Interviewer: The target is a YlxR domain-containing protein from Nocardiaceae: MAAVEWTQAQHEPPVSTRSVRVEVPPSGPVRTCVGCRKRELAADLLRVVAHSSDEGGVAIVPDPRHRLPGRGAWLHPVQACLSTAERRRAFGRALRVSGKLDISALEHYIENRHEHS

The starting antibody Fv is: VH: EVQLVQSGAEVKKPGSSVKVSCKASGGSFINGGYSWVRQAPGQGLEWMGGIIPLLGLTNYAQKFQGRVTITADESTSTAYMELSSLRSEDTAVYYCARSNDFSTFVILSWGQGTLVTVSS VL: NFMLTQPHSVSESPGKTVTISCTRSSGSIRDGGLYWYQQRPGSAPTTVIYRGGNRPSGVPDRFSGSIDSSSNSASLTISGLKTEDEADYYCQSFDRKRLVVVFGGGTKLTVL

Backbone model:
Amino acid sequence: MAAVEWTQAQHEPPVSTRSVRVEVPPSGPVRTCVGCRKRELAADLLRVVAHSSDEGGVAIVPDPRHRLPGRGAWLHPVQACLSTAERRRAFGRALRVSGKLDISALEHYIENRHEHS
Amino acid sequence: EVQLVQSGAEVKKPGSSVKVSCKASGGSFINGGYSWVRQAPGQGLEWMGGIIPLLGLTNYAQKFQGRVTITADESTSTAYMELSSLRSEDTAVYYCARSNDFSTFVILSWGQGTLVTVSS
Amino acid sequence: NFMLTQPHSVSESPGKTVTISCTRSSGSIRDGGLYWYQQRPGSAPTTVIYRGGNRPSGVPDRFSGSIDSSSNSASLTISGLKTEDEADYYCQSFDRKRLVVVFGGGTKLTVL
């Protein structure tokens, strides 16, 4: 829709008196980033899940295609949010898993995506 | 249980590229991790890189970074490895290999190998 | 990065037992799993040991794997040697931090 964009493209806060500003609601489900705790469209976040590795232990892996079963958590796919989530032990809480968690695959995914985007 | 069948032998000139295919059957293609390993004549096994299609991950050994591209096609259950700027030192048998654990590149199954000969 | 070091060659008579070592240079041998592959001349490798000590279906129980944390090494033991066991043997581990596969240099087993 090409309406005079309020808040978002107007970037908090446009100045417009043409009409009552009608914010076009975000389309799709909203999720909370486990790193920064801000609410976002799920389409703007990366789903992550816990995976029990054959080599033992629990890995936190990216699920960019939303194909993996089980409980998911959501994360901005940037190093800052990954680092914050790890520091706060947010993955274990959000995914209902305990022990030492291997984030290497997720970390590599975020790093590699940044290099190629 | 998962069988890996690779494309046939190739003879290439220096400076060209080669693309080797690896078709998986007898299991779930998407739930595996795929590696490419080469072996020069009389030499040991050398990991080149791999792909975990379900996670959207690729990674390459530093030696091959910039020359190798590994891809996967879910619709045909096929992984590919392309090596560019070929040199005579790239003459080797190229193996694809598969892990059942999509969180690692650890190898349980091997393809039959593809001989690539680079000669002028 | 770590390396896996194997003896270049070992030999032993039919019916005897041989042990092939695989020593990890840094980090724990228990990290990233430990795998053994057999490669007969002219053939693709096949997996004979996975996850330190498990055998795939079809691998005889005379093949066994073990891990020794104190020496930071793994061993492939083949008892009751047969002439068909003459092959190259590779150990392999996974570097989780870098997401790379590391192979040992390989060991040529001769059955005399």
């Amino acid at each position: 829709m090409a309406a005079v964009e309020w808040t978002q493209a107007q970037h908090e806060p446009p100045v417009s008196t043409r009409s009552v500003r009608v914010e076009v609601p975000p389309s799709g489900p909203v999720r909370t980033c486990v790193g920064c705790r801000k609410r976002e469209l799920a389409a703007d976040l990366l789903r992550v899940v816990a995976h029990s590795s054959d080599e033992g232990g629990v890995a936190i892996v990216p699920d960019p295609r939303h194909r993996l079963p089980g409980r998911g958590a959501w994360l901005h796919p940037v190093q800052a949010c990954l680092s914050t989530a790890e520091r706060r032990r947010a993955f274990g809480r959000a995914l209902r898993v305990s022990g030492k968690l291997d984030i290497s695959a997720l970390e590599h995914y975020i790093e590699n995506r940044h290099e190629h985007s | 249980e998962v069988q890996l069948v690779q494309s046939g032998a190739e003879v290439k000139k220096p400076g060209s590229s080669v693309k080797v295919s690896c078709k998986a059957s007898g299991g779930s293609f998407i739930n595996g991790g795929y590696s490419w390993v080469r072996q020069a004549p009389g030499q040991g096994l050398e990991w080149m890189g791999g792909i975990i299609p379900l996670l959207g991950l690729t990674n390459y050994a530093q030696k091959f970074q910039g020359r190798v591209t590994i891809t996967a096609d879910e619709s045909t259950s096929t992984a590919y490895m392309e090596l560019s700027s070929l040199r005579s030192e790239d003459t080797a048998v190229y193996y694809c290999a598969r892990s059942n654990d999509f969180s690692t590149f650890v190898i349980l199954s091997w393809g039959q190998g593809t001989l690539v000969t680079v000669s002028s | 990065n770590f390396m896996l070091t194997q003896p270049h060659s070992v030999s032993e008579s039919p019916g005897k037992t041989v042990t092939i070592s695989c020593t990890r240079s840094s980090g724990s041998i228990r990290d990233g799993g430990l795998y053994w592959y057999q490669q007969r001349p002219g053939s693709a490798p096949t997996t004979v040991i996975y996850r330190g000590g498990n055998r795939p279906s079809g691998v005889p129980d005379r093949f066994s794997g073990s891990i020794d944390s104190s020496s930071n090494s793994a061993s492939l033991t083949i008892s009751g040697l047969k002439t068909e066991d003459e092959a190259d043997y590779y150990c392999q581990s996974f570097d989780r931090k870098r997401l790379v596969v590391v192979f040992g240099g390989g060991t040529k087993l001769t059955v005399l």

Designer: All structures and effects discussed here come from a predictive model, not from measurement, and real binding may differ.

Interviewer: Round one is H:N59H/L:G33K/L:R96Y, numbering each chain sequentially, with H: for heavy, L: for light and no prefix for the target. What do the original residues touch, and what happens?

Designer: H:N59 rests against H108, L:G33 grazes E55, and L:R96 forms a salt bridge with D102. Computed binding goes down sharply, and the variant has no reliable placement on the target. Losing the salt bridge could explain that, but the three effects can't be separated.

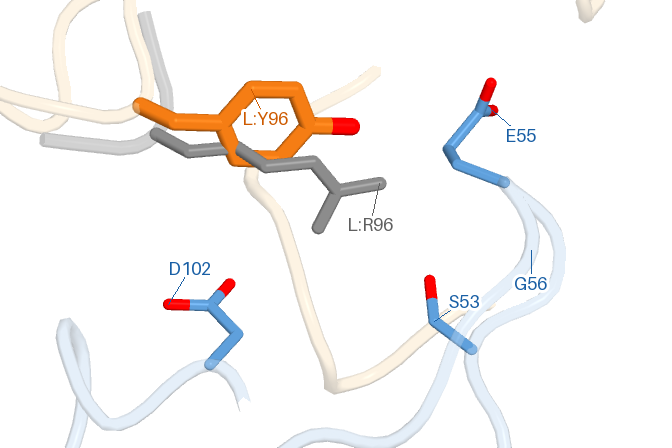
L:R96Y is overlaid on the reference pose near S53, E55, G56 and D102, with the old side chain gray, the new one orange and target residues blue. These views use one predicted model apiece and draw its polar contacts as dashes; the discussion ignores those that don't recur across predictions.

Interviewer: What about L:Y35N?

Designer: The tyrosine lies against E55 and hydrogen-bonds to it. The variant is far inferior by the score, and its binding mode is uncertain. Asparagine can also make hydrogen bonds, but probably lacks the ring's reach and packing surface.

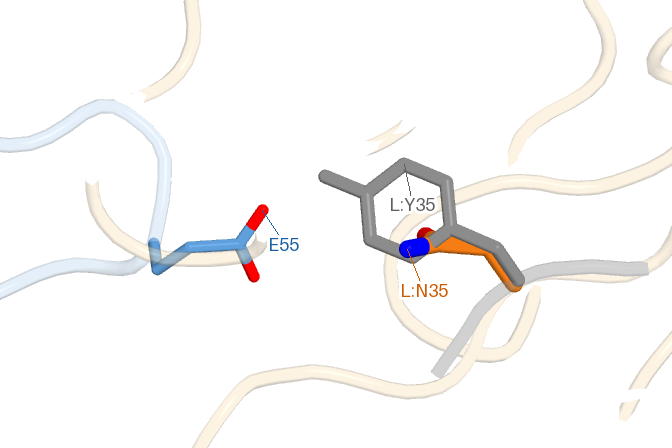
L:Y35N is overlaid on the reference pose beside E55.

Interviewer: And H:D101A, in CDR-H3?

Designer: The aspartate hydrogen-bonds to H51, S53 and the backbone of D54, despite sitting near D54's negative charge. Alanine is predicted to be very harmful. No dependable pose emerges, but those bonds seem to be worth more than any relief from repulsion.

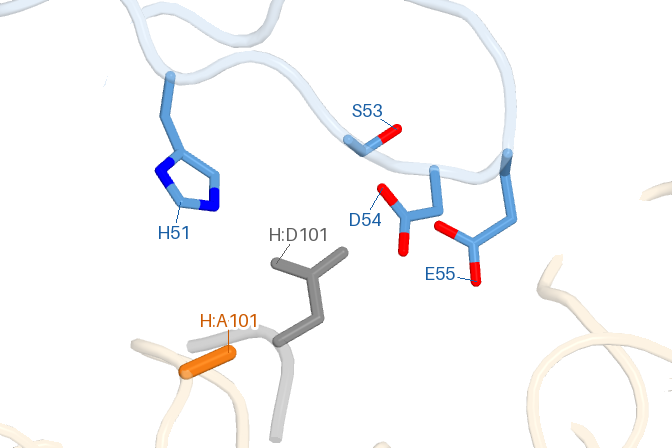
H:D101A is shown with H51, S53, D54 and E55.

Interviewer: How does H:L57I fare?

Designer: This CDR-H2 leucine sits against A105 and H108 on a target helix. Isoleucine is predicted to boost binding, so this variant becomes the reference. It keeps both contacts and adds P62 and Y109. Branching closer to the backbone apparently fits the same hydrophobic bulk more snugly.

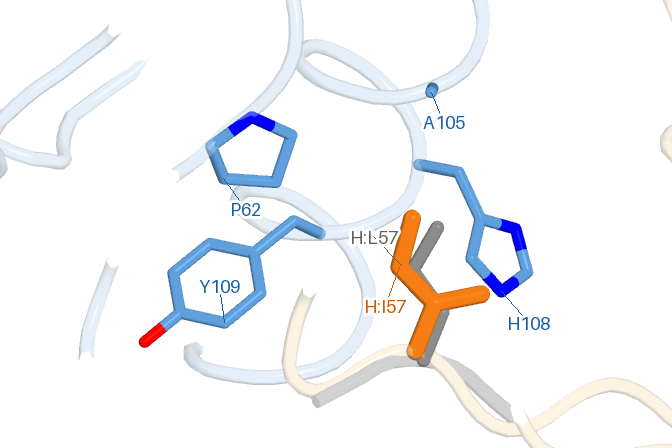
H:L57I is shown among P62, A105, H108 and Y109.

Interviewer: Round five combines H:D101H/L:Y35R/L:R96T. What follows?

Designer: In the reference, H:D101 bonds to H51 and the D54 backbone, L:Y35 to E55, and L:R96 to S53 and D102. Computed binding goes down steeply, leaving no trustworthy contacts to read. Disturbing three polar attachments together is the likely cause.

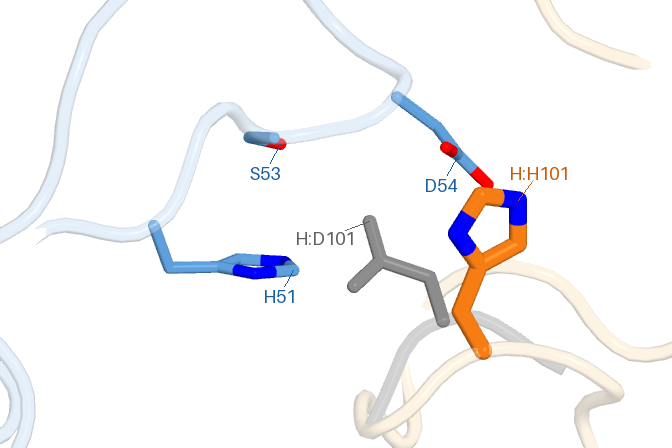
H:D101H is overlaid on the reference pose near H51, S53 and D54.

Interviewer: What does H:I57Y do?

Designer: It replaces the isoleucine nestled among P62, A105, H108 and Y109, and is predicted to diminish binding greatly. The model can't settle on a complex. Since leucine and isoleucine both fit, I suspect the aromatic ring is too bulky.

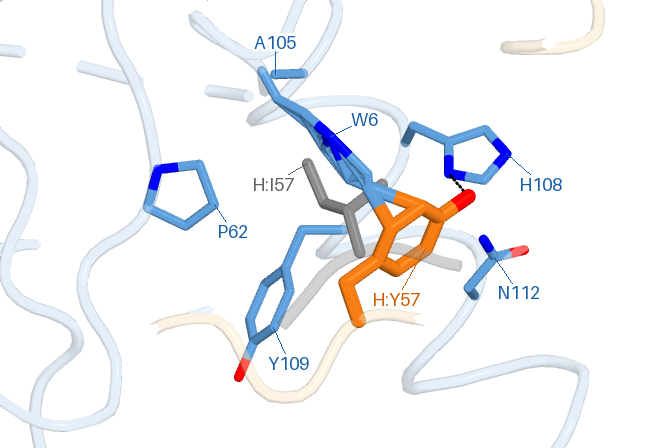
H:I57Y is shown with W6, P62, A105, H108, Y109 and N112.

Interviewer: And H:G56A/L:Y35T/L:K97H?

Designer: H:G56 only skims P64 and Y109, as L:K97 does S104, while L:Y35 holds E55. The combination is much inferior by the score, with no reliable pose. Round two makes the lost tyrosine a suspect, though the other substitutions may contribute.

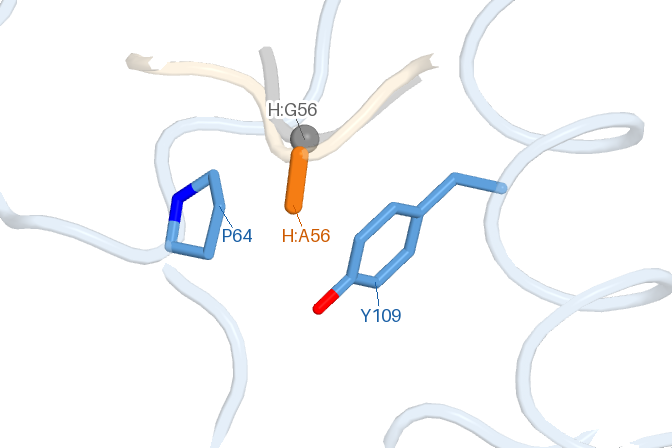
H:G56A is shown beside P64 and Y109.

Interviewer: Round eight is H:G56E alone. What happens?

Designer: That glycine offers P64 and Y109 very little contact. With glutamate, computed binding goes up, and the substitution joins H:I57 in the reference. The new side chain lies along P64 and R65 and forms a salt bridge with R65. Reaching this loop seems to outweigh two losses elsewhere: the L:G33 backbone hydrogen bond to E55 and the L:R51 salt bridge to D54.

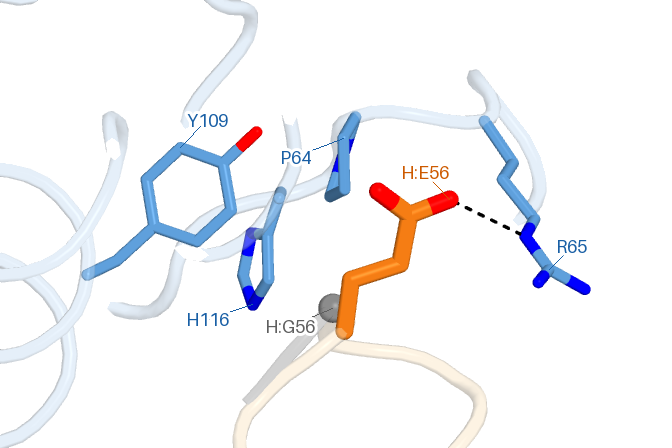
H:G56E is shown with P64, R65, Y109 and H116.

Interviewer: How about H:F102W/H:T104N/L:R96Y?

Designer: H:F102 presses against H51 and L68, H:T104 brushes S53, and L:R96 pairs with D102. The set is predicted to be harmful. Tryptophan adds contact with V61, asparagine grazes D54, and tyrosine lies against E55 without the D102 salt bridge. H:I30 and H:P53 gain contacts with R65 as H:E56 loses its packing there, and H:D101 loses its bonds to H51 and the D54 backbone. The polar losses plausibly outweigh the gains.

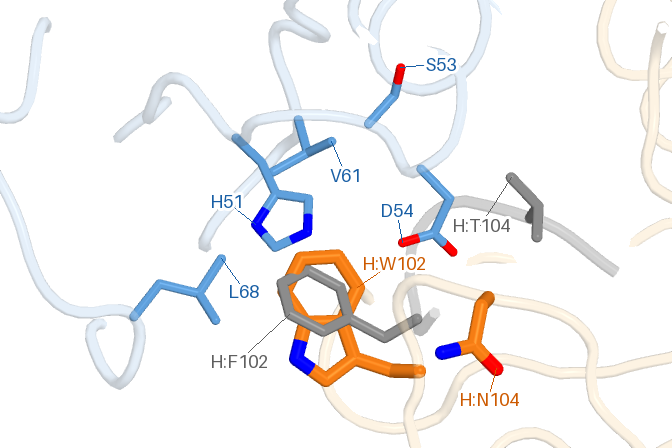
H:F102W/H:T104N is shown with H51, S53, D54, V61 and L68.

Interviewer: What about L:R96A by itself?

Designer: That removes the arginine paired with D102, and is predicted to diminish binding severely. The pose becomes uncertain. This round isolates the position, and suggests that its long, positively charged side chain is an anchor.

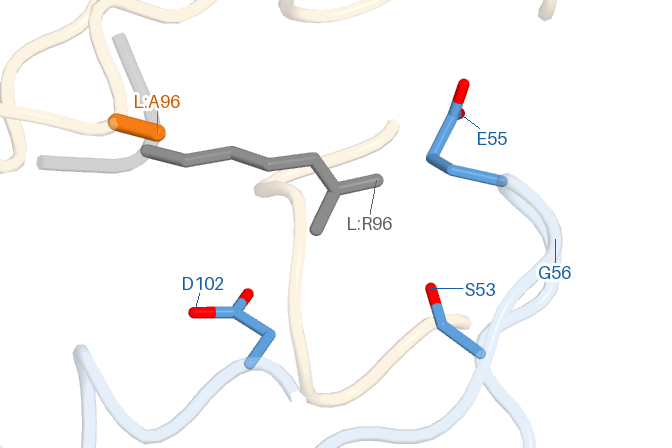
L:R96A is overlaid on the reference pose near S53, E55, G56 and D102.

Interviewer: And H:E56M?

Designer: The glutamate touches P64 and pairs with R65. Methionine is predicted to be harmless but no real improvement, so the reference keeps glutamate. Methionine covers P64 and R65 and reaches H116, while the H:P53 backbone bonds to R65 and L:R51 regains its bridge to D54. Packing may matter more than charge here, or those gains may offset the missing salt bridge.

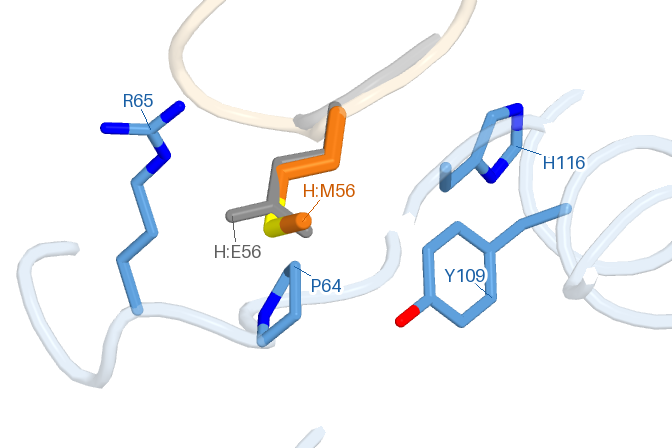
H:E56M is shown with P64, R65, Y109 and H116.

Interviewer: Round twelve is H:I30W/H:I57R/H:F102L. How does it compare?

Designer: H:I30 lightly touches R65 and R67, H:I57 sits against P62, A105 and Y109, and H:F102 meets H51 and L68. The variant is far inferior by the score and has no convincing placement. A long, charged arginine probably suits the hydrophobic patch at H:57 poorly, but the other substitutions could share the blame.

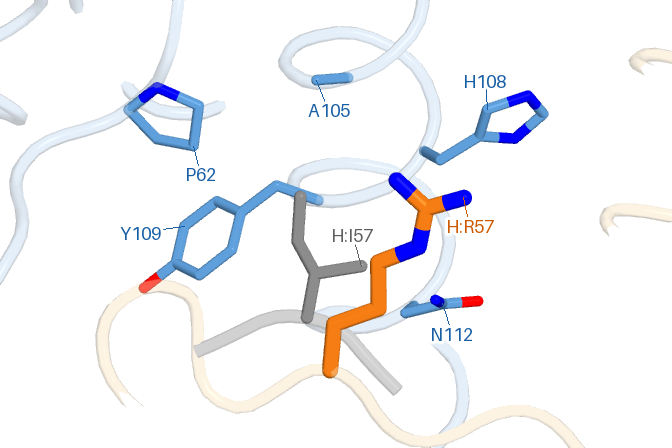
H:I57R is shown among P62, A105, H108, Y109 and N112.

Interviewer: What comes of H:V106N/L:G33S/L:L34V?

Designer: H:V106 and L:G33 hardly reach E55, and L:L34 has no consistent target contact. Together the substitutions are predicted to be helpful, and all three enter the reference. H:N106 and the L:S33 backbone hydrogen-bond to E55, although L:Y35 stops doing so, and L:V34 still makes no steady contact. H:S103 gains a bond to S53, L:R96 gains one to the G56 backbone, and L:R51 bridges to D54. A richer polar network is the likely benefit, with no single substitution clearly responsible.

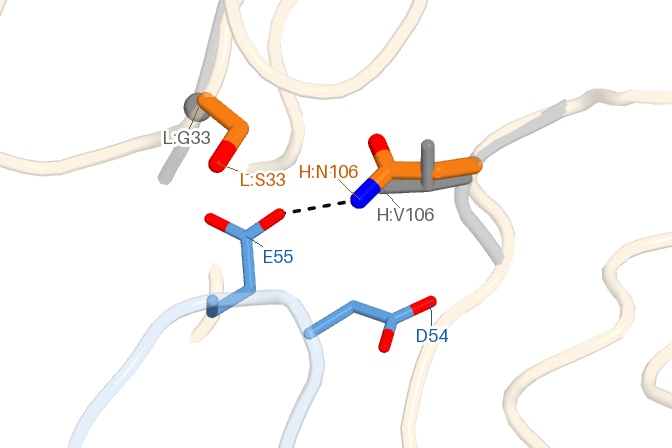
L:G33S/H:V106N is shown beside D54 and E55.

Interviewer: And H:S103T/H:N106R/L:K97Q?

Designer: H:S103 hydrogen-bonds to H51 and S53, H:N106 bonds to E55, and L:K97 skims S104. Computed binding goes down a long way. Arginine makes a salt bridge with E55, glutamine still skims S104, and the L:R96 backbone gains a bond to S104. However, threonine leans on H51 and V61 without serine's bonds, H:D101 loses its bonds to H51 and S53, and L:R96 loses its bond to G56. A new charge pair apparently can't repay that disruption.

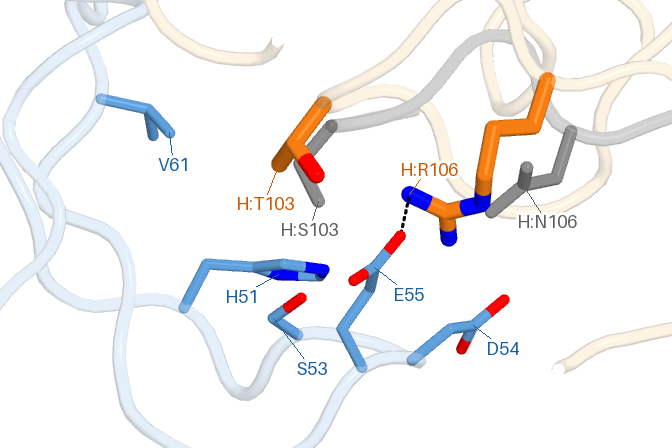
H:S103T/H:N106R is shown with H51, S53, D54, E55 and V61.

Interviewer: Which design is best overall?

Designer: The round thirteen reference, carrying H:G56E/H:L57I/H:V106N/L:G33S/L:L34V, is far superior to the start by the score and has a confidently predicted interface. Its sequence is: VH: EVQLVQSGAEVKKPGSSVKVSCKASGGSFINGGYSWVRQAPGQGLEWMGGIIPLLEITNYAQKFQGRVTITADESTSTAYMELSSLRSEDTAVYYCARSNDFSTFNILSWGQGTLVTVSS VL: NFMLTQPHSVSESPGKTVTISCTRSSGSIRDGSVYWYQQRPGSAPTTVIYRGGNRPSGVPDRFSGSIDSSSNSASLTISGLKTEDEADYYCQSFDRKRLVVVFGGGTKLTVL

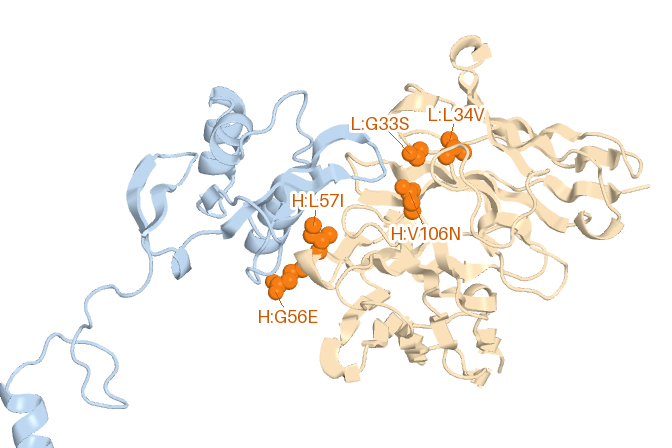
The whole final complex shows the target in pale blue and the binder in pale orange, with side chains that differ from the start as orange spheres.

Interviewer: What does this target want from a binder?

Designer: The predictions favor hydrogen-bonding partners along H51 to G56, notably H:D101, H:S103 and H:N106. They favor complementary charges too, especially L:R96 at D102. L:R51 at D54 and H:E74 at R65 and R67 fit that pattern, though neither is varied.

For packing, they favor isoleucine at H:57 against P62, A105 and Y109, and a long side chain at H:56, glutamate or methionine, along P64 and R65. H:L54, H:L55 and H:F102 cover the surface around V61, P62 and L68.

They argue against tyrosine at H:57, trimming H:D101 or L:R96, and shrinking L:Y35, although its bond to E55 is absent from the best design. Extra contacts look like a poor trade when they cost the hydrogen bonds around H51 and S53.